Shaping a minibinder against a SpoU-type methyltransferase

The target is a SpoU-type tRNA/rRNA methyltransferase domain-containing protein from Amygdaloideae, with the sequence: MASAPRNDDEPTAEVDSQMPPGVVFLLTGLELVEIADSHALEPEFEYDAPHDPFDDLLAAYGMPVNIILESPINKAGRLQAVYVNSGSSNGYYEVKGHAKVPIGPKGFQQMWRELHQSGGVLQQGTEAVAWHENCGIPSLVEGLPANSRKIGVLSGKGRGTDLDTYILAAPSDQTLVFVVGEFANEGIENYIDEYVEVSGYSLAPSVCVGHICCALGKKWNIC

The starting binder is a helical miniprotein of 65 residues: HLKSFEELLEILKNSDFSPSEFLKEGKKRGYTINEIAEIAFMYLMKEGKDYESIKDFFKILEENP

Here is the predicted structure of the unmutated complex.
Amino acid sequence: MASAPRNDDEPTAEVDSQMPPGVVFLLTGLELVEIADSHALEPEFEYDAPHDPFDDLLAAYGMPVNIILESPINKAGRLQAVYVNSGSSNGYYEVKGHAKVPIGPKGFQQMWRELHQSGGVLQQGTEAVAWHENCGIPSLVEGLPANSRKIGVLSGKGRGTDLDTYILAAPSDQTLVFVVGEFANEGIENYIDEYVEVSGYSLAPSVCVGHICCALGKKWNIC
Amino acid sequence: HLKSFEELLEILKNSDFSPSEFLKEGKKRGYTINEIAEIAFMYLMKEGKDYESIKDFFKILEENP
């Protein structure tokens, strides 16, 4: 640079805007996506009673996404994206940290319709959700940072590194990509670098991502 | 027993339950560990509760199979 930086008006924003590698979540689970698409979209459900999203939340992927989006690590700007691999189509969703994603299949179906009617991009100020048509896991992985580490998330399987131990030791110069859900989908296990074990119990994906968000919050000292 | 997101949420909102008390009450009402944990995470995250409270909750879950 031929000229010196301005000290009196130079914001520390360049240093503050230098972002450490973030976290990515890849949610894949045929049961979550297919149930949300097919079972809880009956028109009469909304008219018959106050919505009871509990039963839908166990079957729908919206809950894991919303736990991540509401997390302090996202509020601190450390979430790069949430990817949702729909097992019933050739494509995946990309969800940015500022997105507003409905909980439950009716809201999600409405968002899905709006997304596709808008050419595969939903704007909420800036791009919030994108649908990547005819793109599978290989394309998704190619789009991840070159320094990324893909971590298979297990719960109750008795293998993999303890989650808290893994997070504590994880290098600060790598983007961590947590793969949660079904690993046989599109051969995703071929891209996993290592496995972590969240718990001795078999926990649902929504609970697993909650654990991960908490562990990262502790590592990064985010409240 | 009848399962309801609203019931568990009301229990959590209307009480000063510690994580162990919420787990005990949810189990007493026939909720699974996953159902209890999912509601607890959603509520605690939305309310801005610190991660130590959430961590203690899952430590208790692991110690009481």
């Amino acid at each position: 640079m031929a000229s010196a930086p301005r000290n009196d008006d130079e914001p520390t924003a360049e240093v503050d805007s230098q972002m450490p590698p973030g976290v990515v979540f890849l949610l894949t689970g045929l049961e979550l996506v297919e149930i949300a698409d097919s079972h809880a979209l009956e028109p009469e459900f909304e008219y018959d009673a106050p919505h009871d999203p509990f039963d839908d939340l166990l079957a729908a992927y919206g809950m894991p996404v919303n736990i991540i989006l509401e997390s302090p690590i996202n509020k601190a700007g450390r979430l790069q994206a949430v990817y949702v691999n729909s097992g019933s189509s050739n494509g995946y969703y990309e969800v940015k940290g500022h997105a507003k994603v409905p909980i439950g299949p009716k809201g999600f179906q409405q968002m899905w319709r709006e997304l596709h009617q808008s050419g595969g991009v939903l704007q909420q100020g800036t791009e919030a959700v994108a649908w990547h048509e005819n793109c599978g896991i290989p394309s998704l992985v190619e789009g991840l940072p070159a320094n990324s580490r893909k971590i298979g998330v297990l719960s109750g399987k008795g293998r993999g590194t303890d989650l808290d131990t893994y997070i504590l030791a994880a290098p600060s110069d790598q983007t961590l990509v947590f793969v949660v859900g079904e690993f046989a989908n599109e051969g995703i296990e071929n891209y996993i670098d290592e496995y972590v074990e969240v718990s001795g119990y078999s926990l649902a994906p929504s609970v697993c991502v909650g654990h991960i968000c908490c562990a990262l919050g502790k590592k990064w000292n985010i409240c | 027993h009848l399962k309801s997101f609203e019931e568990l949420l009301e229990i959590l909102k209307n009480s000063d339950f510690s994580p162990s008390e919420f787990l005990k009450e949810g189990k007493k009402r026939g909720y699974t560990i996953n159902e209890i944990a999912e509601i607890a995470f959603m509520y605690l995250m939305k309310e801005g509760k610190d991660y130590e409270s959430i961590k203690d909750f899952f430590k208790i879950l692991e110690e009481n199979p």

The site combines a helical stretch of the target around M63, I67 and E70 with the S202–A204 loop and the following helix, which bears V207, G210, H211 and C214. The binder meets it mainly through helices 3 and 4. All structures here are computed, and every verdict on binding is a prediction from a modeled interface, not a measurement. Each mutant is made from, and compared with, the best design so far, called the working design.

The first mutant has F to T at position 5, in helix 1, where F5 has no steady hold on the target. This form is predicted to grip about as tightly as the starting binder and is not kept. T5 touches target I103, but contacts elsewhere are both gained and lost, and they may cancel.

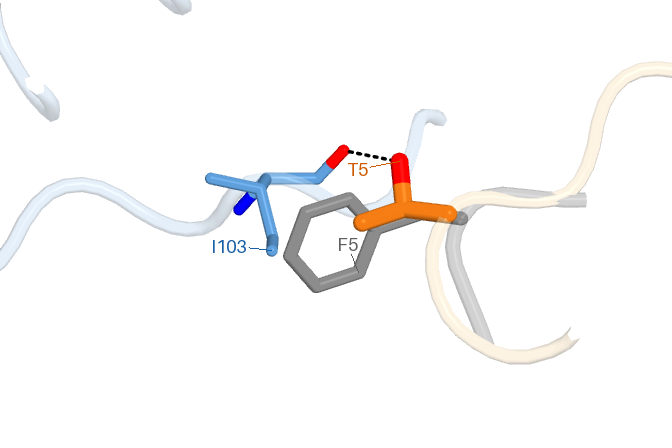
F to T at position 5 near target I103, with the old side chain in gray, the new one in orange and target residues in blue. Only one of the repeated predictions is pictured each time, with dashes for its possible hydrogen bonds; the description keeps to bonds found in a majority of the models.

The next mutant combines E to H at position 35 with F to L at position 41, both in helix 3. E35 makes no regular contact, while F41 lies against target I67, V207, G210, H211 and C214. Predicted binding remains comparable, and the pair is dropped. H35 is also idle, and L41 reaches only I67 and V207. The pose shifts and binder F58 meets target G210 and C214, perhaps making up for the smaller side chain.

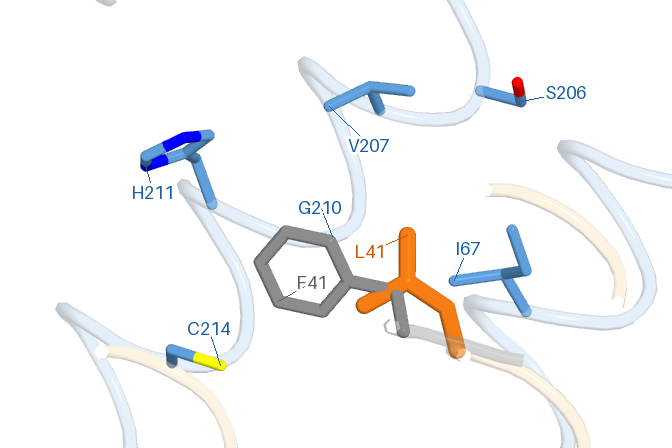
F to L at position 41, with target I67, V207, G210, H211 and C214.

Next comes M to W at position 42, in helix 3, where the methionine rests on target M63. The predicted advantage goes to the mutant, which becomes the working design. W42 keeps M63 and adds target N66 and I103, and in a shifted pose binder H1 reaches target D55 and A59. The broad indole ring probably covers surface that methionine leaves exposed.

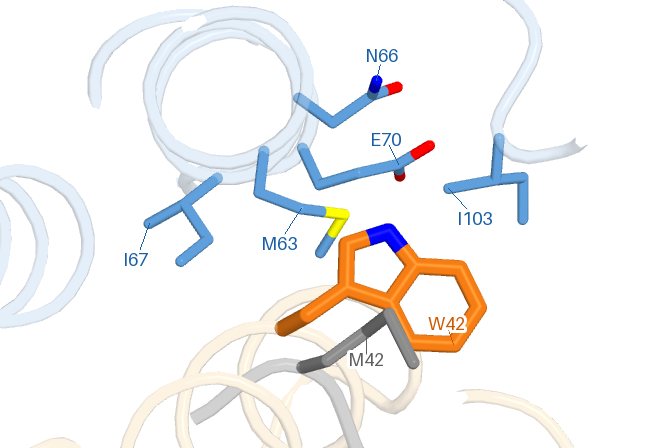
M to W at position 42, with target M63, N66 and I103.

Another mutant has N to Q at position 34. In helix 3, N34 lies against target L203 and A204 and hydrogen-bonds to the backbone of S202 and A204. The replacement counts as a predicted downgrade and is discarded. Q34 keeps the A204 bond but not the one to S202, and binder H1 loses target D55 and A59. The longer amide seems to fit this loop less well.

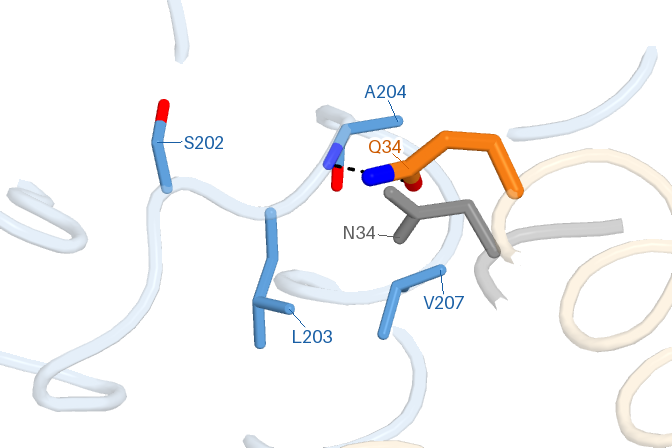
N to Q at position 34, beside target S202, L203 and A204.

N to E at position 34 puts an acid in place of the same loop-binding amide. Set against the working design, its modeled binding is far inferior. E34 touches only target A204, and the backbone hydrogen bonds are gone. A carboxylate cannot donate a hydrogen bond and is costly to shield from water, which may explain why it fares worse than glutamine.

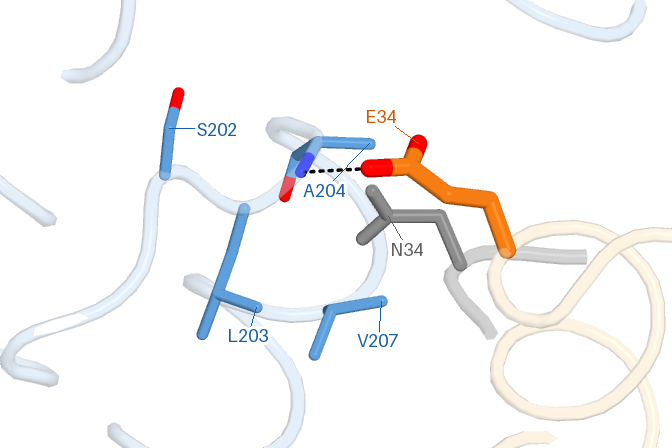
N to E at position 34, beside target S202, L203 and A204.

In helix 1, the next replacement is L to R at position 2. L2 touches target G104 and P105, and its backbone hydrogen-bonds to target D55. The arginine form is expected to hold about as tightly and is not adopted. R2 finds no steady partner and binder H1 loses contacts too, suggesting that this end of the binder contributes little.

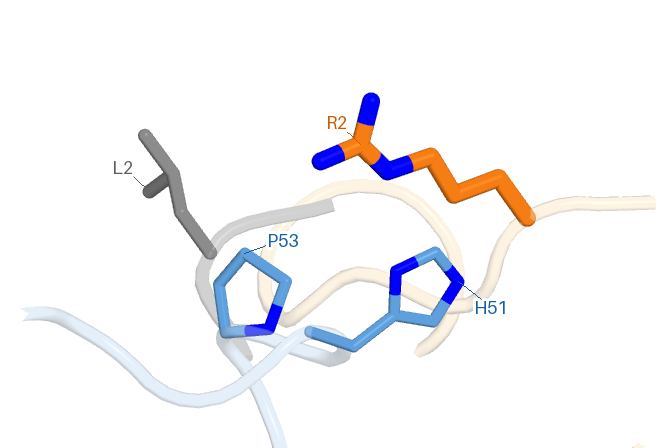
L to R at position 2, near target H51 and P53.

The next mutant pairs M to F at position 45, in helix 3, with Y to F at position 51, in helix 4. M45 touches target I67, E70, S71 and G210, and Y51 touches target C214. Predicted binding improves, and both replacements join the working design. F45 additionally reaches target P72, C213 and C214, and its backbone bonds to K75. F51 spreads over target P72, C214, G217 and I222. Wider nonpolar contact probably outweighs a lost salt bridge between binder E52 and target K218, though neither replacement can be credited separately.

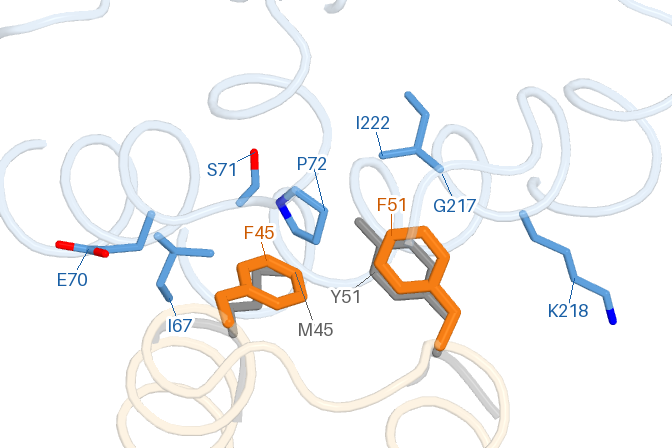
M to F at position 45 and Y to F at position 51, with target I67, E70, S71, P72, G217 and I222.

F to L at position 41 now returns alone, removing the ring that spans target I67, V207, G210, H211 and C214. The computed comparison is a tie, so F41 stays. L41 retains I67, V207 and G210, while binder F58 gains target G210 and binder E62 bonds to target S199. A smaller hydrophobic residue apparently suffices here.

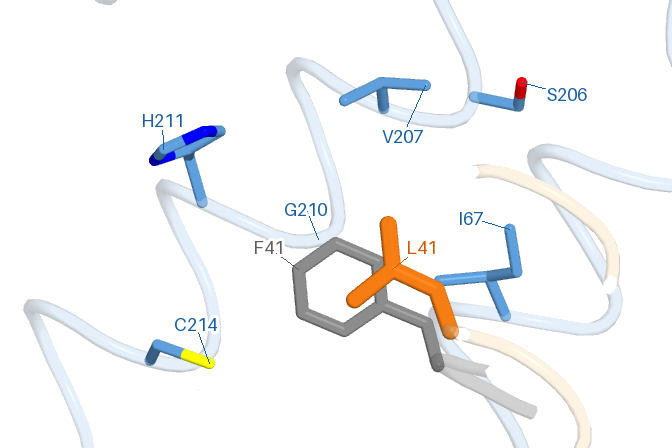
F to L at position 41, among target I67, V207, G210, H211 and C214.

F to Y at position 45 adds a hydroxyl to the ring lodged between target I67–P72 and G210–C214. This is a large predicted downgrade and is rejected. The model no longer places the binder reliably, so new contacts cannot be read. Plausibly the hydroxyl finds neither room nor a hydrogen-bond partner.

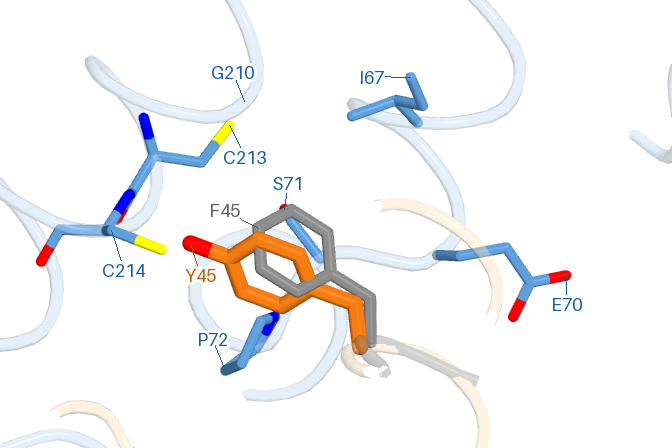
F to Y at position 45, overlaid on the earlier pose with target I67, P72, G210, C213 and C214.

The following mutant has F to Q at position 45 and K to Y at position 46. F45 fills the space just described, and K46 leans on target E70. Predicted binding is far inferior to that of the working design, and no trustworthy pose emerges. A polar amide in that space is a likely cause, but the tyrosine may share the blame.

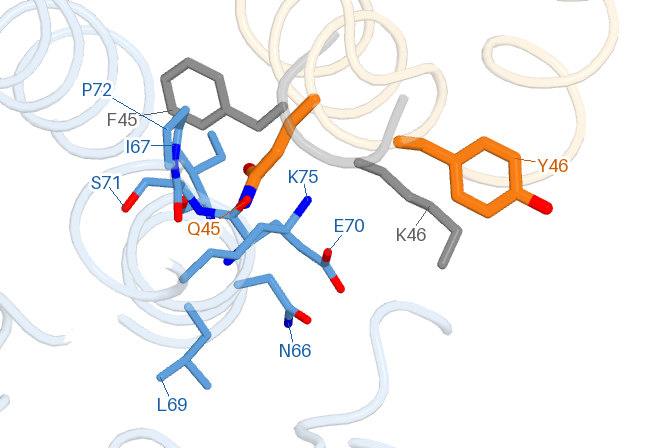
F to Q at position 45 and K to Y at position 46, overlaid on the earlier pose with target I67, E70, P72 and K75.

F to R at position 41 is then combined with F to T at position 45. Both rings touch target I67, G210 and C214. This form is predicted to grip far less tightly, with its placement uncertain, and is set aside. Putting a charge and a small polar group on this largely nonpolar surface probably undoes the core, though their effects cannot be separated.

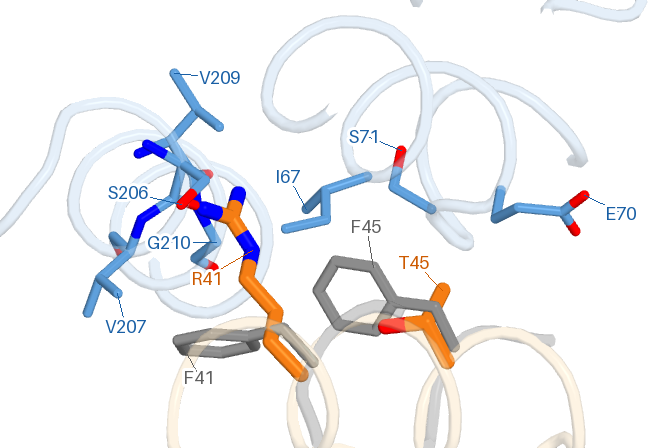
F to R at position 41 and F to T at position 45, overlaid on the earlier pose with target I67, E70, V207 and G210.

Another pair is N to Y at position 34 and W to V at position 42. N34 touches target L203 and bonds to the A204 backbone, while W42 covers target N66 and I103. Modeled binding deteriorates sharply, and neither is kept. Y34 touches only A204, without the hydrogen bond, V42 reaches only target I67, and binder A37 leaves target V207. Either replacement could be responsible.

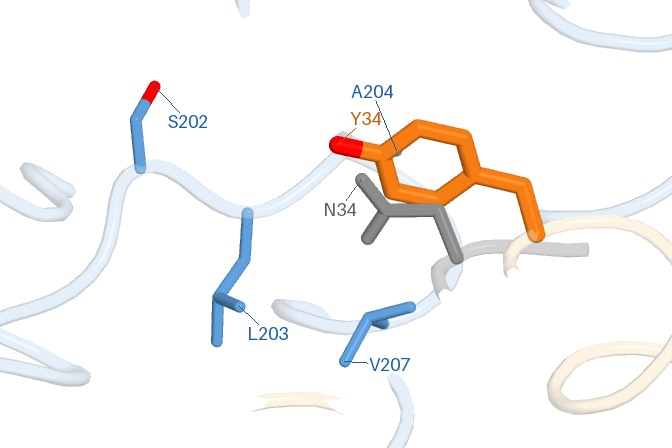
N to Y at position 34, beside target L203, A204 and V207.

Near the end of helix 4, E to A at position 62 removes a hydrogen bond to target H211. The prediction favors the working design by a wide margin. The mutant has no dependable pose, which suggests that this polar link helps hold helix 4 against the target.

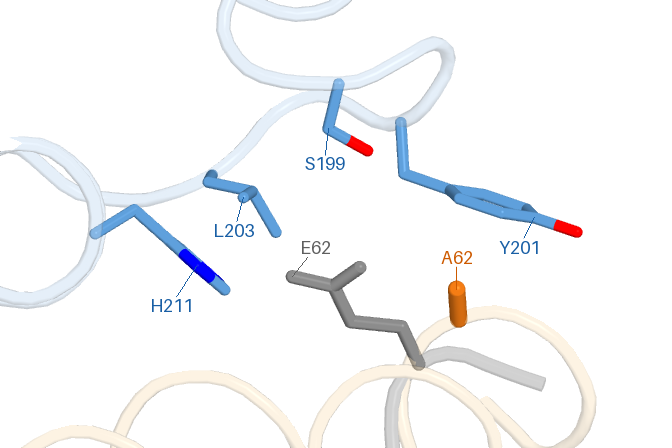
E to A at position 62, overlaid on the earlier pose with target S199, Y201 and H211.

E to R at position 38 reverses a charge in helix 3, where E38 touches target M63 and hydrogen-bonds to target S206. It amounts to a severe predicted downgrade and is dropped. The binder's position becomes doubtful, perhaps because arginine is too long and cannot accept a hydrogen bond from the serine.

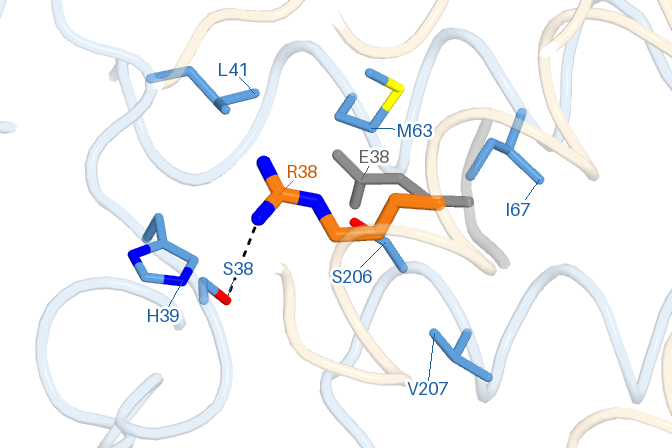
E to R at position 38, with target M63, I67, S206 and V207.

P to A at position 65 alters the binder's final residue, which now has no steady target contact. Computed binding is superior to that of the working design, and the replacement is adopted. A65 also stays clear of the target. Binder W42 gains target E70, but the contacts offer no clear explanation.

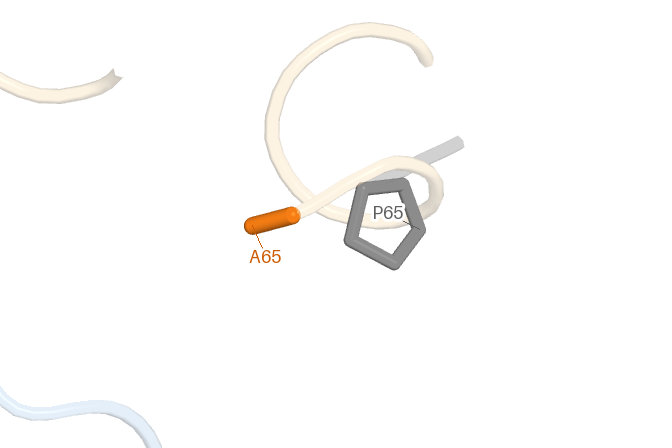
P to A at position 65, with no target residue near enough to draw.

In helix 4, F to I at position 58 replaces a ring resting on target H211. The isoleucine form is predicted to grip more tightly and is carried forward. I58 only grazes H211, while binder N34 gains target V207 and W42 loses target E70. Less bulk may let the binder settle better, though the contacts do not establish this.

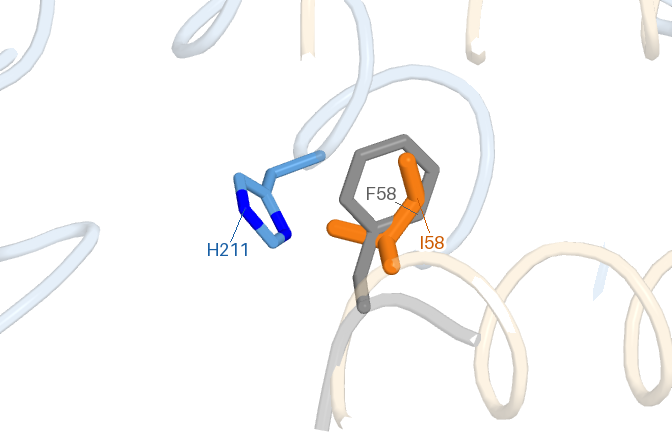
F to I at position 58, beside target H211.

The next mutant joins N to E at position 34 with K to D at position 55, in helix 4. N34 holds the target loop at A204, and K55 touches target C214 and forms a salt bridge with target D164. Predicted binding deteriorates greatly, with no reliable placement, and the pair is rejected. E34 was already unfavorable alone in an earlier design, so the role of position 55 is unclear from this mutant.

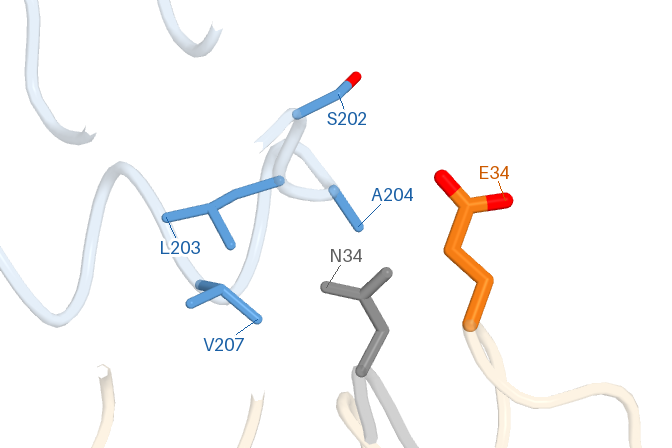
N to E at position 34, with target S202, L203, A204 and V207.

K to D at position 55 by itself isolates the change to the lysine paired with target D164. The predicted advantage lies heavily with the working design. The binder adopts a different pose, in which its new aspartate has no steady contact. Trading attraction for repulsion near D164 is the likely reason.

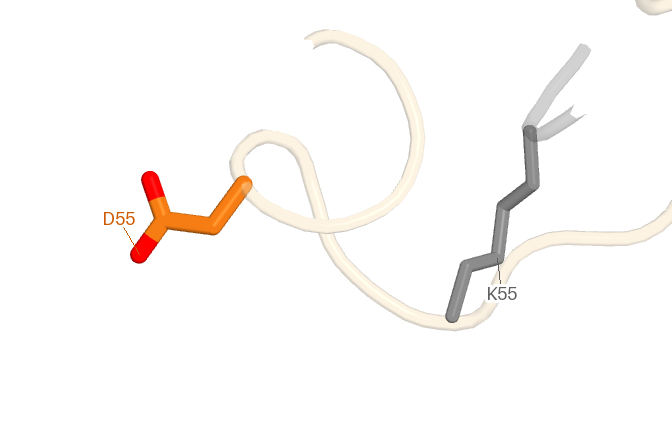
K to D at position 55, with the old binder overlaid on the new pose and no target residue near enough to draw.

The best design overall carries W42, F45, F51, I58 and A65. It has a confidently modeled interface and is predicted to bind far better than the starting binder. Its sequence is: HLKSFEELLEILKNSDFSPSEFLKEGKKRGYTINEIAEIAFWYLFKEGKDFESIKDFIKILEENA

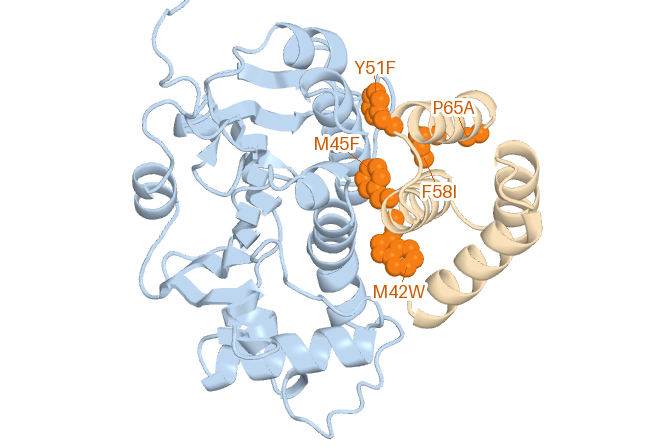
The final complex, with the target in pale blue, the binder in pale orange and the changed side chains as orange spheres.

For this target, the predictions favor a hydrophobic core on binder helix 3. Position 41 takes F or L against target I67 and V207, and position 42 favors W reaching toward target I103. Position 45 does best with F, introduced together with F51, between target P72 and C214. Around this core they favor specific polar partners: binder N34 for the target A204 backbone, E38 for target S206, K55 for target D164 and E62 for target H211. I58 and A65 are preferred for less evident reasons, and positions 2 and 5 tolerate the replacements tried. The predictions argue against polar groups in the core, even a single hydroxyl at position 45, against longer or acidic residues at 34, against charge reversal at 38 or 55, and against losing the hydrogen-bonding side chain at 62.